Designing a nanobody against a Microcystis pentapeptide repeat protein

The target is a pentapeptide repeat-containing protein from Microcystis, or possibly one domain of it.

Target sequence: MTDADLSGADLNRVNLSGARLSRAHLIGAHLRRANLSGADLSRADLSGADLSDAILSGADLSDAYLTDADLSRANLEGTKMPEGWEFIVRDR

Starting nanobody, numbered sequentially along the chain: QVQLVESGGGLVQAGGSLRLSCAASGFTVSTQSMYWYRQAPGKEREWVAAILGRRGETRYADSVKGRFTISRDNAKNTVYLQMNSLKPEDTAVYYCNVNLRKSDGYKESYWGQGTQVTVSA

Co-folded model of the target and the binder:
Amino acid sequence: MTDADLSGADLNRVNLSGARLSRAHLIGAHLRRANLSGADLSRADLSGADLSDAILSGADLSDAYLTDADLSRANLEGTKMPEGWEFIVRDR
Amino acid sequence: QVQLVESGGGLVQAGGSLRLSCAASGFTVSTQSMYWYRQAPGKEREWVAAILGRRGETRYADSVKGRFTISRDNAKNTVYLQMNSLKPEDTAVYYCNVNLRKSDGYKESYWGQGTQVTVSA
Repeated sequence: MTDADLSGADLNRVNLSGARLSRAHLIGAHLRRANLSGADLSRADLSGADLSDAILSGADLSDAYLTDADLSRANLEGTKMPEGWEFIVRDR
Repeated sequence: QVQLVESGGGLVQAGGSLRLSCAASGFTVSTQSMYWYRQAPGKEREWVAAILGRRGETRYADSVKGRFTISRDNAKNTVYLQMNSLKPEDTAVYYCNVNLRKSDGYKESYWGQGTQVTVSA
């Protein structure tokens, strides 16, 4: 799944725990309530994605792009977040 | 109340250009991420381009990079897709999309009716 092109995909409530999604294209993807626990999302482009209520505990989002992503109510316990992410997510 | 109306589609020969418009009402385009998608016959709808939030950063599917440009005119509340160097594989109905937060705190997707683009060899 590395470099996967999933932009705009409907992935609501899917189980992607532990998925290898490094550098994936997830622009505008629908990931509400998705399980991404422990997933490798390093350098993924999640700009505009709906991650509301998603489970991201233990996921790796190092260097991911999160411009205008919706992380409302997401579980971020132990998640590696890209630098400055709160600034970028709130600019909507 | 939210409405998206696409226009500008048509028949064009390969190598040609078209500019699609998406006129929006019921919300302000300047602050929202907005998207173009397309759907060819017998295929799933696929994402084409995005203009992201107030900052207006742009993103493109690999298949259209360098040929298509998304932009917006905030005064006209309109989003555009400039399509150059068109290929037969670009033939599809093109849709514009926005996802807006409702009072329940969740986002809902809104779509236009679509505009047909046909690229002949």

All structures and effects on binding described here are computed predictions that only experiments could confirm.

1. Problem: What does Y35S, in the binder's CDR1, do to the starting design? Solution: It is expected to reduce affinity greatly. The tyrosine rests against target G28 and hydrogen bonds to the backbone of target G48, whereas with serine no reliable binding arrangement emerges. Glycines leave backbone exposed for a ring to cover, and serine is probably too short to reach it.

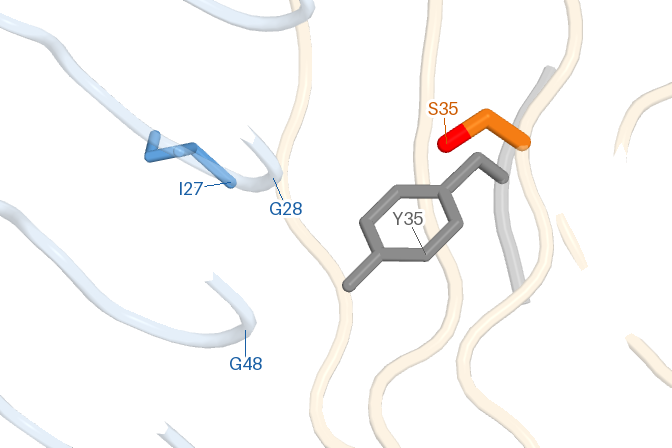
Y35S beside target I27, G28 and G48, with the old side chain gray, the new one orange and target residues blue. In every panel, a dashed line is a polar contact in that particular model; the text follows the consensus of the predictions, so the two can differ.

2. Problem: How does the starting design fare with N99L in CDR3? Solution: Predicted affinity falls. The asparagine only grazes target H30, while leucine packs against it, and binder Y106 gains packing on target D53. These added contacts do not explain the loss, and N99 stays.

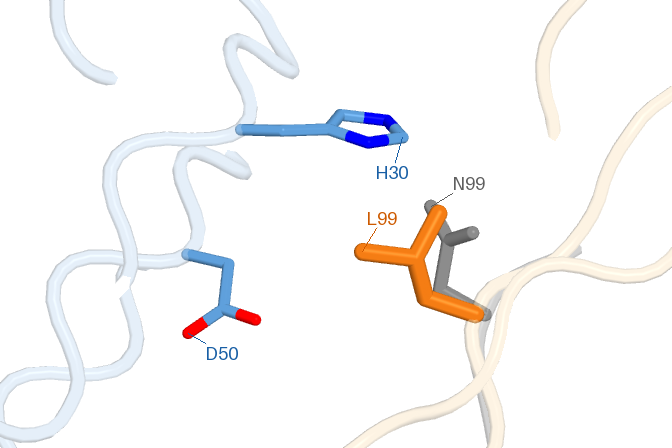
N99L with target H30 and D50.

3. Problem: R59Y puts an aromatic side chain into the binder's CDR2. What follows? Solution: A large reduction in affinity is expected relative to the starting design. The arginine lies against target I27, forms a salt bridge with D45 and hydrogen bonds to S47. The tyrosine design cannot be placed on the target with confidence, plausibly because a neutral ring cannot replace the charge pairing.

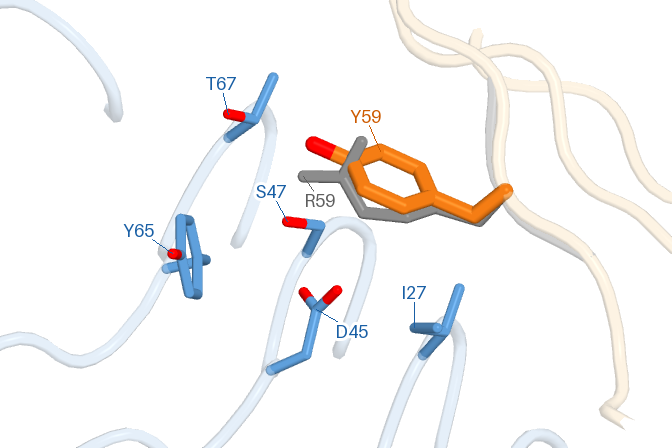
R59Y laid onto the earlier design's pose, with target I27, D45, S47, Y65 and T67.

4. Problem: What is the effect of L52F, which enlarges a hydrophobic side chain in CDR2? Solution: Predicted affinity drops far below that of the starting design. Leucine packs against target S47, while phenylalanine spreads over target I27, S47, G48 and T67. The broader contact does not account for the result, though the rigid ring may fit the available space poorly.

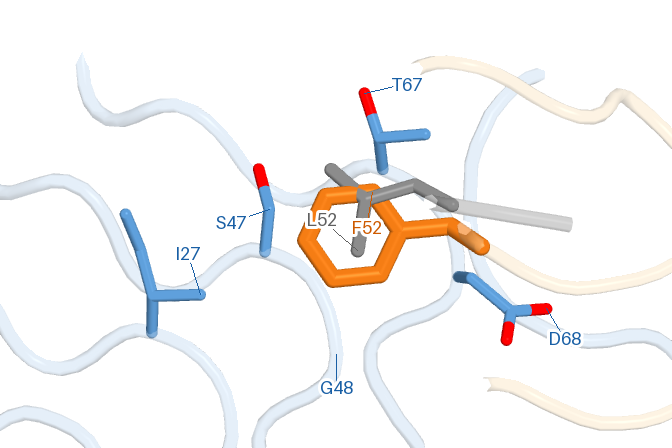
L52F among target I27, S47, G48, T67 and D68.

5. Problem: S109T adds a methyl group in CDR3. How does this compare with the starting design? Solution: The change is expected to reduce affinity. Serine and threonine both merely brush target H30, and binder R101 gains a hydrogen bond to target S72. Nothing in these contacts explains the decline, and the starting design remains the best so far.

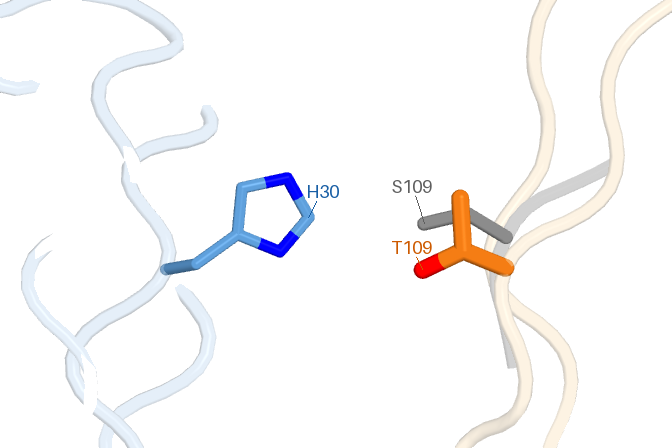
S109T next to target H30.

6. Problem: R101K exchanges one positive side chain for another in CDR3. What happens? Solution: It is expected to enhance affinity, and K101 is carried forward in the best design so far. Arginine forms a salt bridge with target D70 but sits near the like charges of target R73 and R92. Lysine keeps that bridge, adds another to target D91 and hydrogen bonds to target S72. Its compact charged tip probably fits better among these mixed charges.

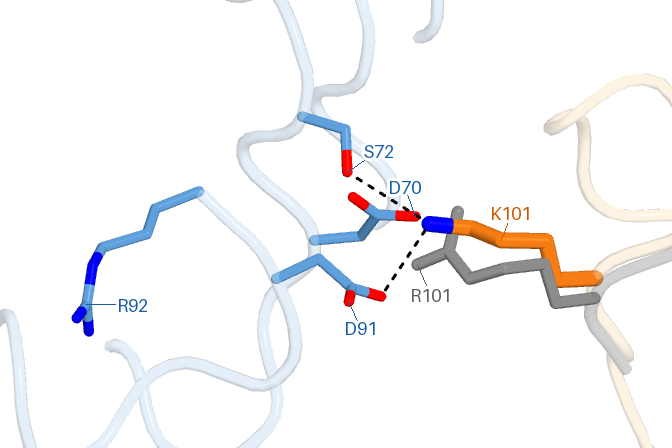
R101K with target D70, S72, D91 and R92.

7. Problem: With K101 in place, what does G53N in CDR2 do? Solution: Affinity is expected to decrease. Glycine barely reaches target D68 and R90, while asparagine packs against D68. Binder R54 gains a hydrogen bond to the backbone of target R92, and binder R55 a salt bridge with target D91. However, binder T31 loses its backbone hydrogen bond to target R90, and binder E57 its hold on target T67. The losses may outweigh the gains, and G53 stays.

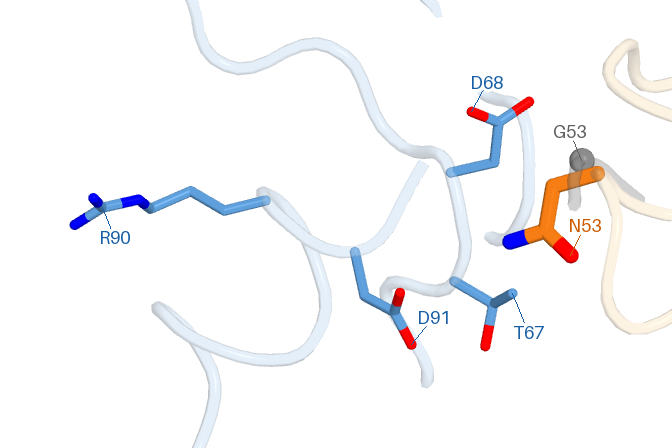
G53N near target T67, D68, R90 and D91.

8. Problem: How does Y35S in CDR1 fare when made in the design carrying K101? Solution: It is again expected to reduce affinity sharply. The tyrosine's contacts with target G28 and G48 vanish, and serine finds no lasting partner. Binder K107 gains a salt bridge with target D70, while binder K101 loses its links to target D70 and S72. This suggests that the ring also helps position distant parts of the interface.

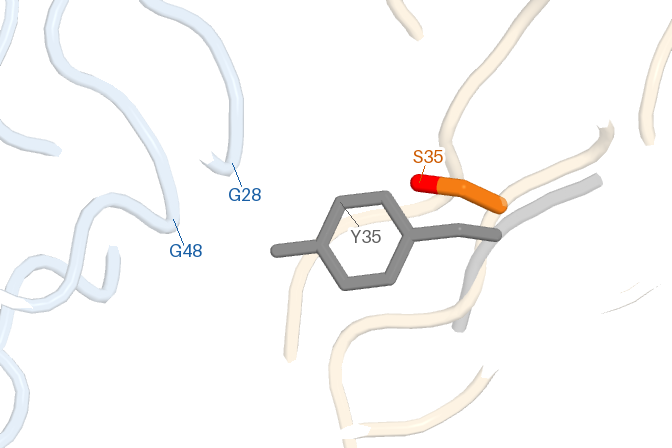
Y35S with target G28 and G48.

9. Problem: What does Y106A, in CDR3, do to the best design so far? Solution: The predicted loss of affinity is large. The tyrosine packs against target R32, D53 and R73 and hydrogen bonds to that aspartate, whereas alanine makes no steady contact. Binder K101 also loses its salt bridge with target D91, although binder K107 gains one with target D70. A ring with a polar tip seems well suited to this charged patch.

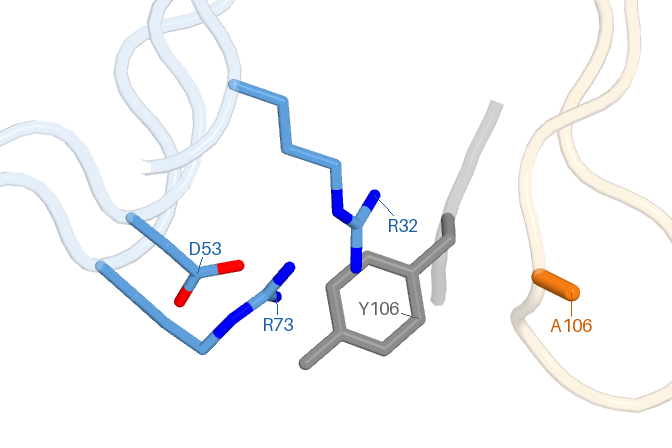
Y106A beside target R32, D53 and R73.

10. Problem: R59W places tryptophan in CDR2. How does affinity respond? Solution: It is expected to fall steeply. Arginine packs against target I27 and D45, pairs with the charge of D45 and hydrogen bonds to target S47. Tryptophan, like tyrosine earlier, yields no dependable model of the complex, so aromatic bulk appears to be no substitute for a flexible, positive side chain.

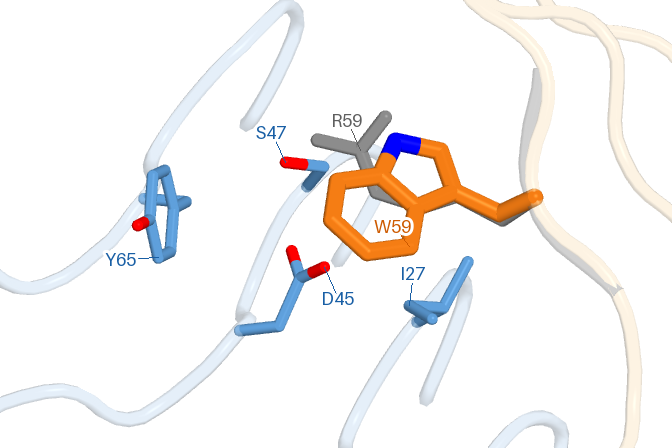
R59W laid onto the earlier design's pose, with target I27, D45, S47 and Y65.

11. Problem: What comes of G53E, which adds a negative charge to CDR2? Solution: The change is expected to reduce affinity greatly. Glycine lies at the edge of contact with target D68 and R90, and with glutamate the binder's placement becomes uncertain. Crowding, lost backbone freedom or repulsion from D68 could each contribute.

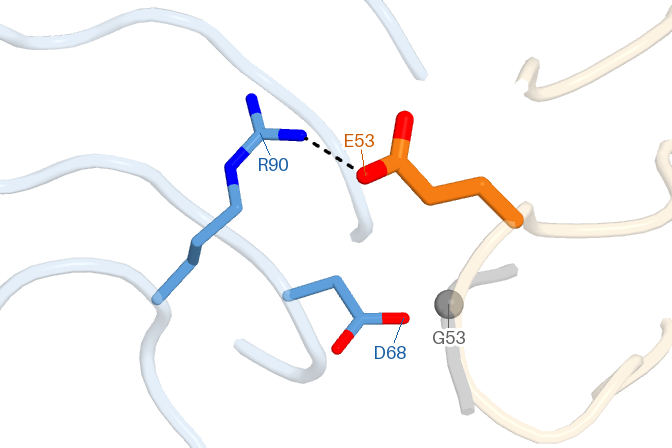
G53E near target D68 and R90.

12. Problem: Y106S puts a smaller hydroxyl-bearing side chain in CDR3. What is the result? Solution: Predicted affinity is far below that of the best design so far. Serine only skims target R32, where tyrosine engages target R32, D53 and R73. Binder K107 gains packing on target D50, but binder K101 loses its hydrogen bond to target S72. Together with Y106A, this suggests that the ring's reach and surface matter.

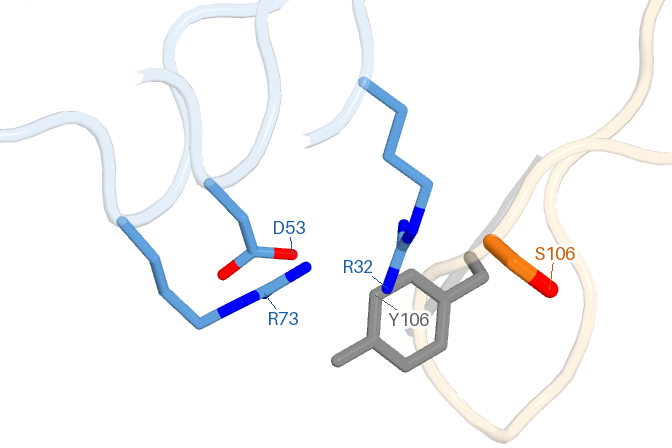
Y106S with target R32, D53 and R73.

13. Problem: How does the binder fare with G53D in CDR2? Solution: A large reduction in affinity is expected. Glycine's faint contact with target D68 and R90 gives way to a complex that cannot be modelled confidently. Neutral asparagine is also unfavorable here, but both acids are more so, which suggests a cost for replacing glycine compounded by repulsion from D68.

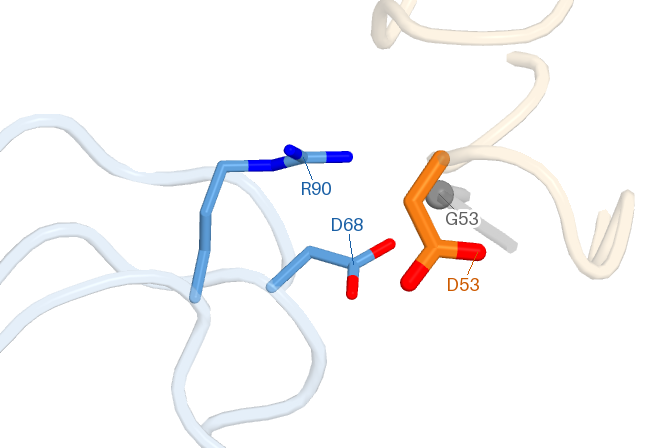
G53D beside target D68 and R90.

14. Problem: A50F swaps a small CDR2 side chain for an aromatic one. What follows? Solution: Expected affinity drops sharply. Alanine just reaches target I27, and the phenylalanine design has no convincing bound position. A light contact need not mean spare room, and the ring may crowd the interface.

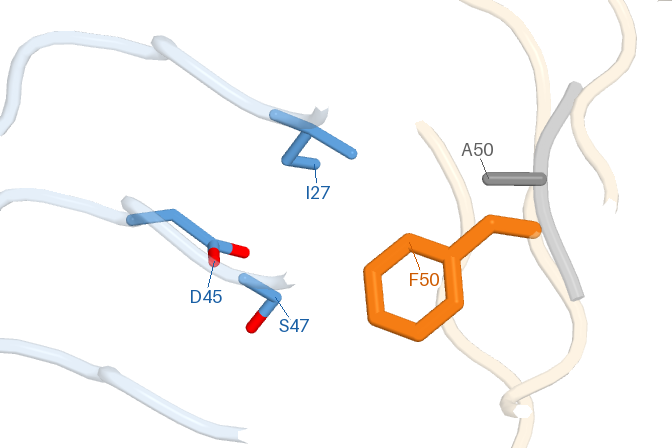
A50F with target I27, D45 and S47.

15. Problem: What is the effect of E57S in CDR2? Solution: It is expected to reduce affinity. Glutamate hydrogen bonds to target T67 and packs against it, while serine scarcely touches it. Binder R59 also loses its packing on target D45. Serine is probably too short to span the gap, and E57 stays.

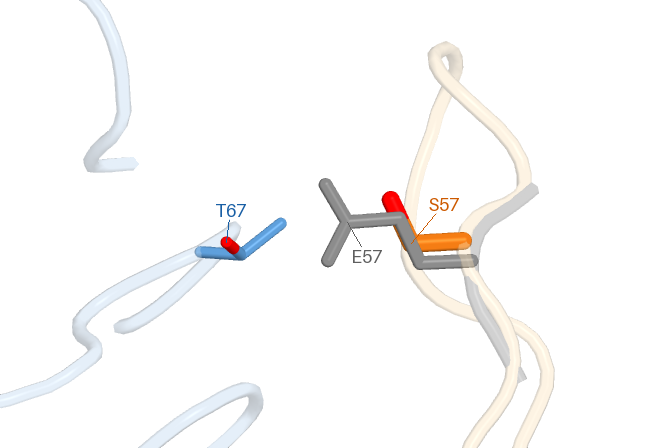
E57S next to target T67.

16. Problem: K107N replaces a charge in CDR3 with a neutral amide. What happens? Solution: The change is expected to enhance affinity, so N107 joins K101 in the best design so far. Lysine at 107 simply rests against target D70, whereas asparagine hydrogen bonds to target D50 and D70 and packs against D50. The shorter amide seems better placed to donate hydrogen bonds to these acids, with binder K101 already supplying a counter-charge for D70.

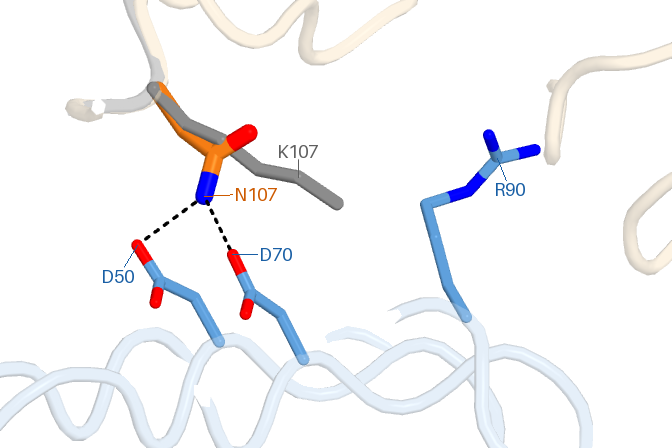
K107N with target D50, D70 and R90.

17. Problem: With K101 and N107 in place, what does E57W in CDR2 do? Solution: Affinity is expected to be much reduced. Tryptophan hardly meets target T67, giving up glutamate's hydrogen bond and packing. Binder N107 gains a hydrogen bond to target R90, but binder K101 loses its salt bridge with target D91. As with E57S, the likely lesson is that T67 suits a hydrogen bond acceptor with enough reach, and the change is dropped.

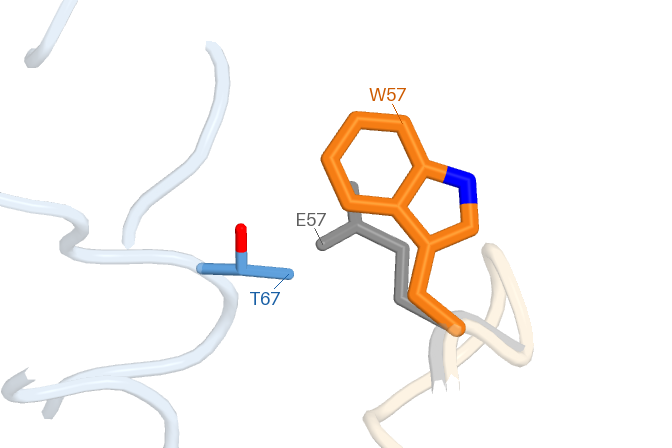
E57W beside target T67.

The best design overall carries R101K/K107N. Its interface is modelled with confidence, and its predicted affinity is far better than that of the starting design.

Final sequence: QVQLVESGGGLVQAGGSLRLSCAASGFTVSTQSMYWYRQAPGKEREWVAAILGRRGETRYADSVKGRFTISRDNAKNTVYLQMNSLKPEDTAVYYCNVNLKKSDGYNESYWGQGTQVTVSA

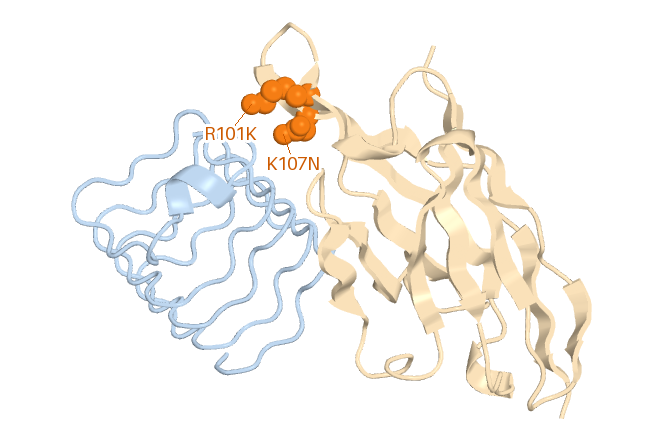
The whole final complex, with the target pale blue, the binder pale orange and the side chains changed by R101K/K107N as orange spheres.

Against this target, the predictions favor well-placed polar groups in CDR3 facing the target's acids D50, D70 and D91: lysine at binder position 101, although it ends up near target R73, and asparagine at 107. They favor tyrosine at binder position 35 over target G28 and G48. Tyrosine is also preferred at 106, though in the final design it retains only its packing on target R32. In CDR2, they favor arginine at 59 for target D45 and S47, and glutamate at 57 for target T67. Binder T31, S33, Y37, W47 and G105 also contact the target, but their preferences are untested.

The predictions argue against shrinking binder Y35 or Y106, placing aromatic rings at CDR2 positions 50, 52, 57 or 59, and replacing binder G53, especially with an acid. They also prefer binder N99 to leucine and S109 to threonine. Extra contact alone is a poor guide here, since the predicted gains come with better-matched salt bridges and hydrogen bonds.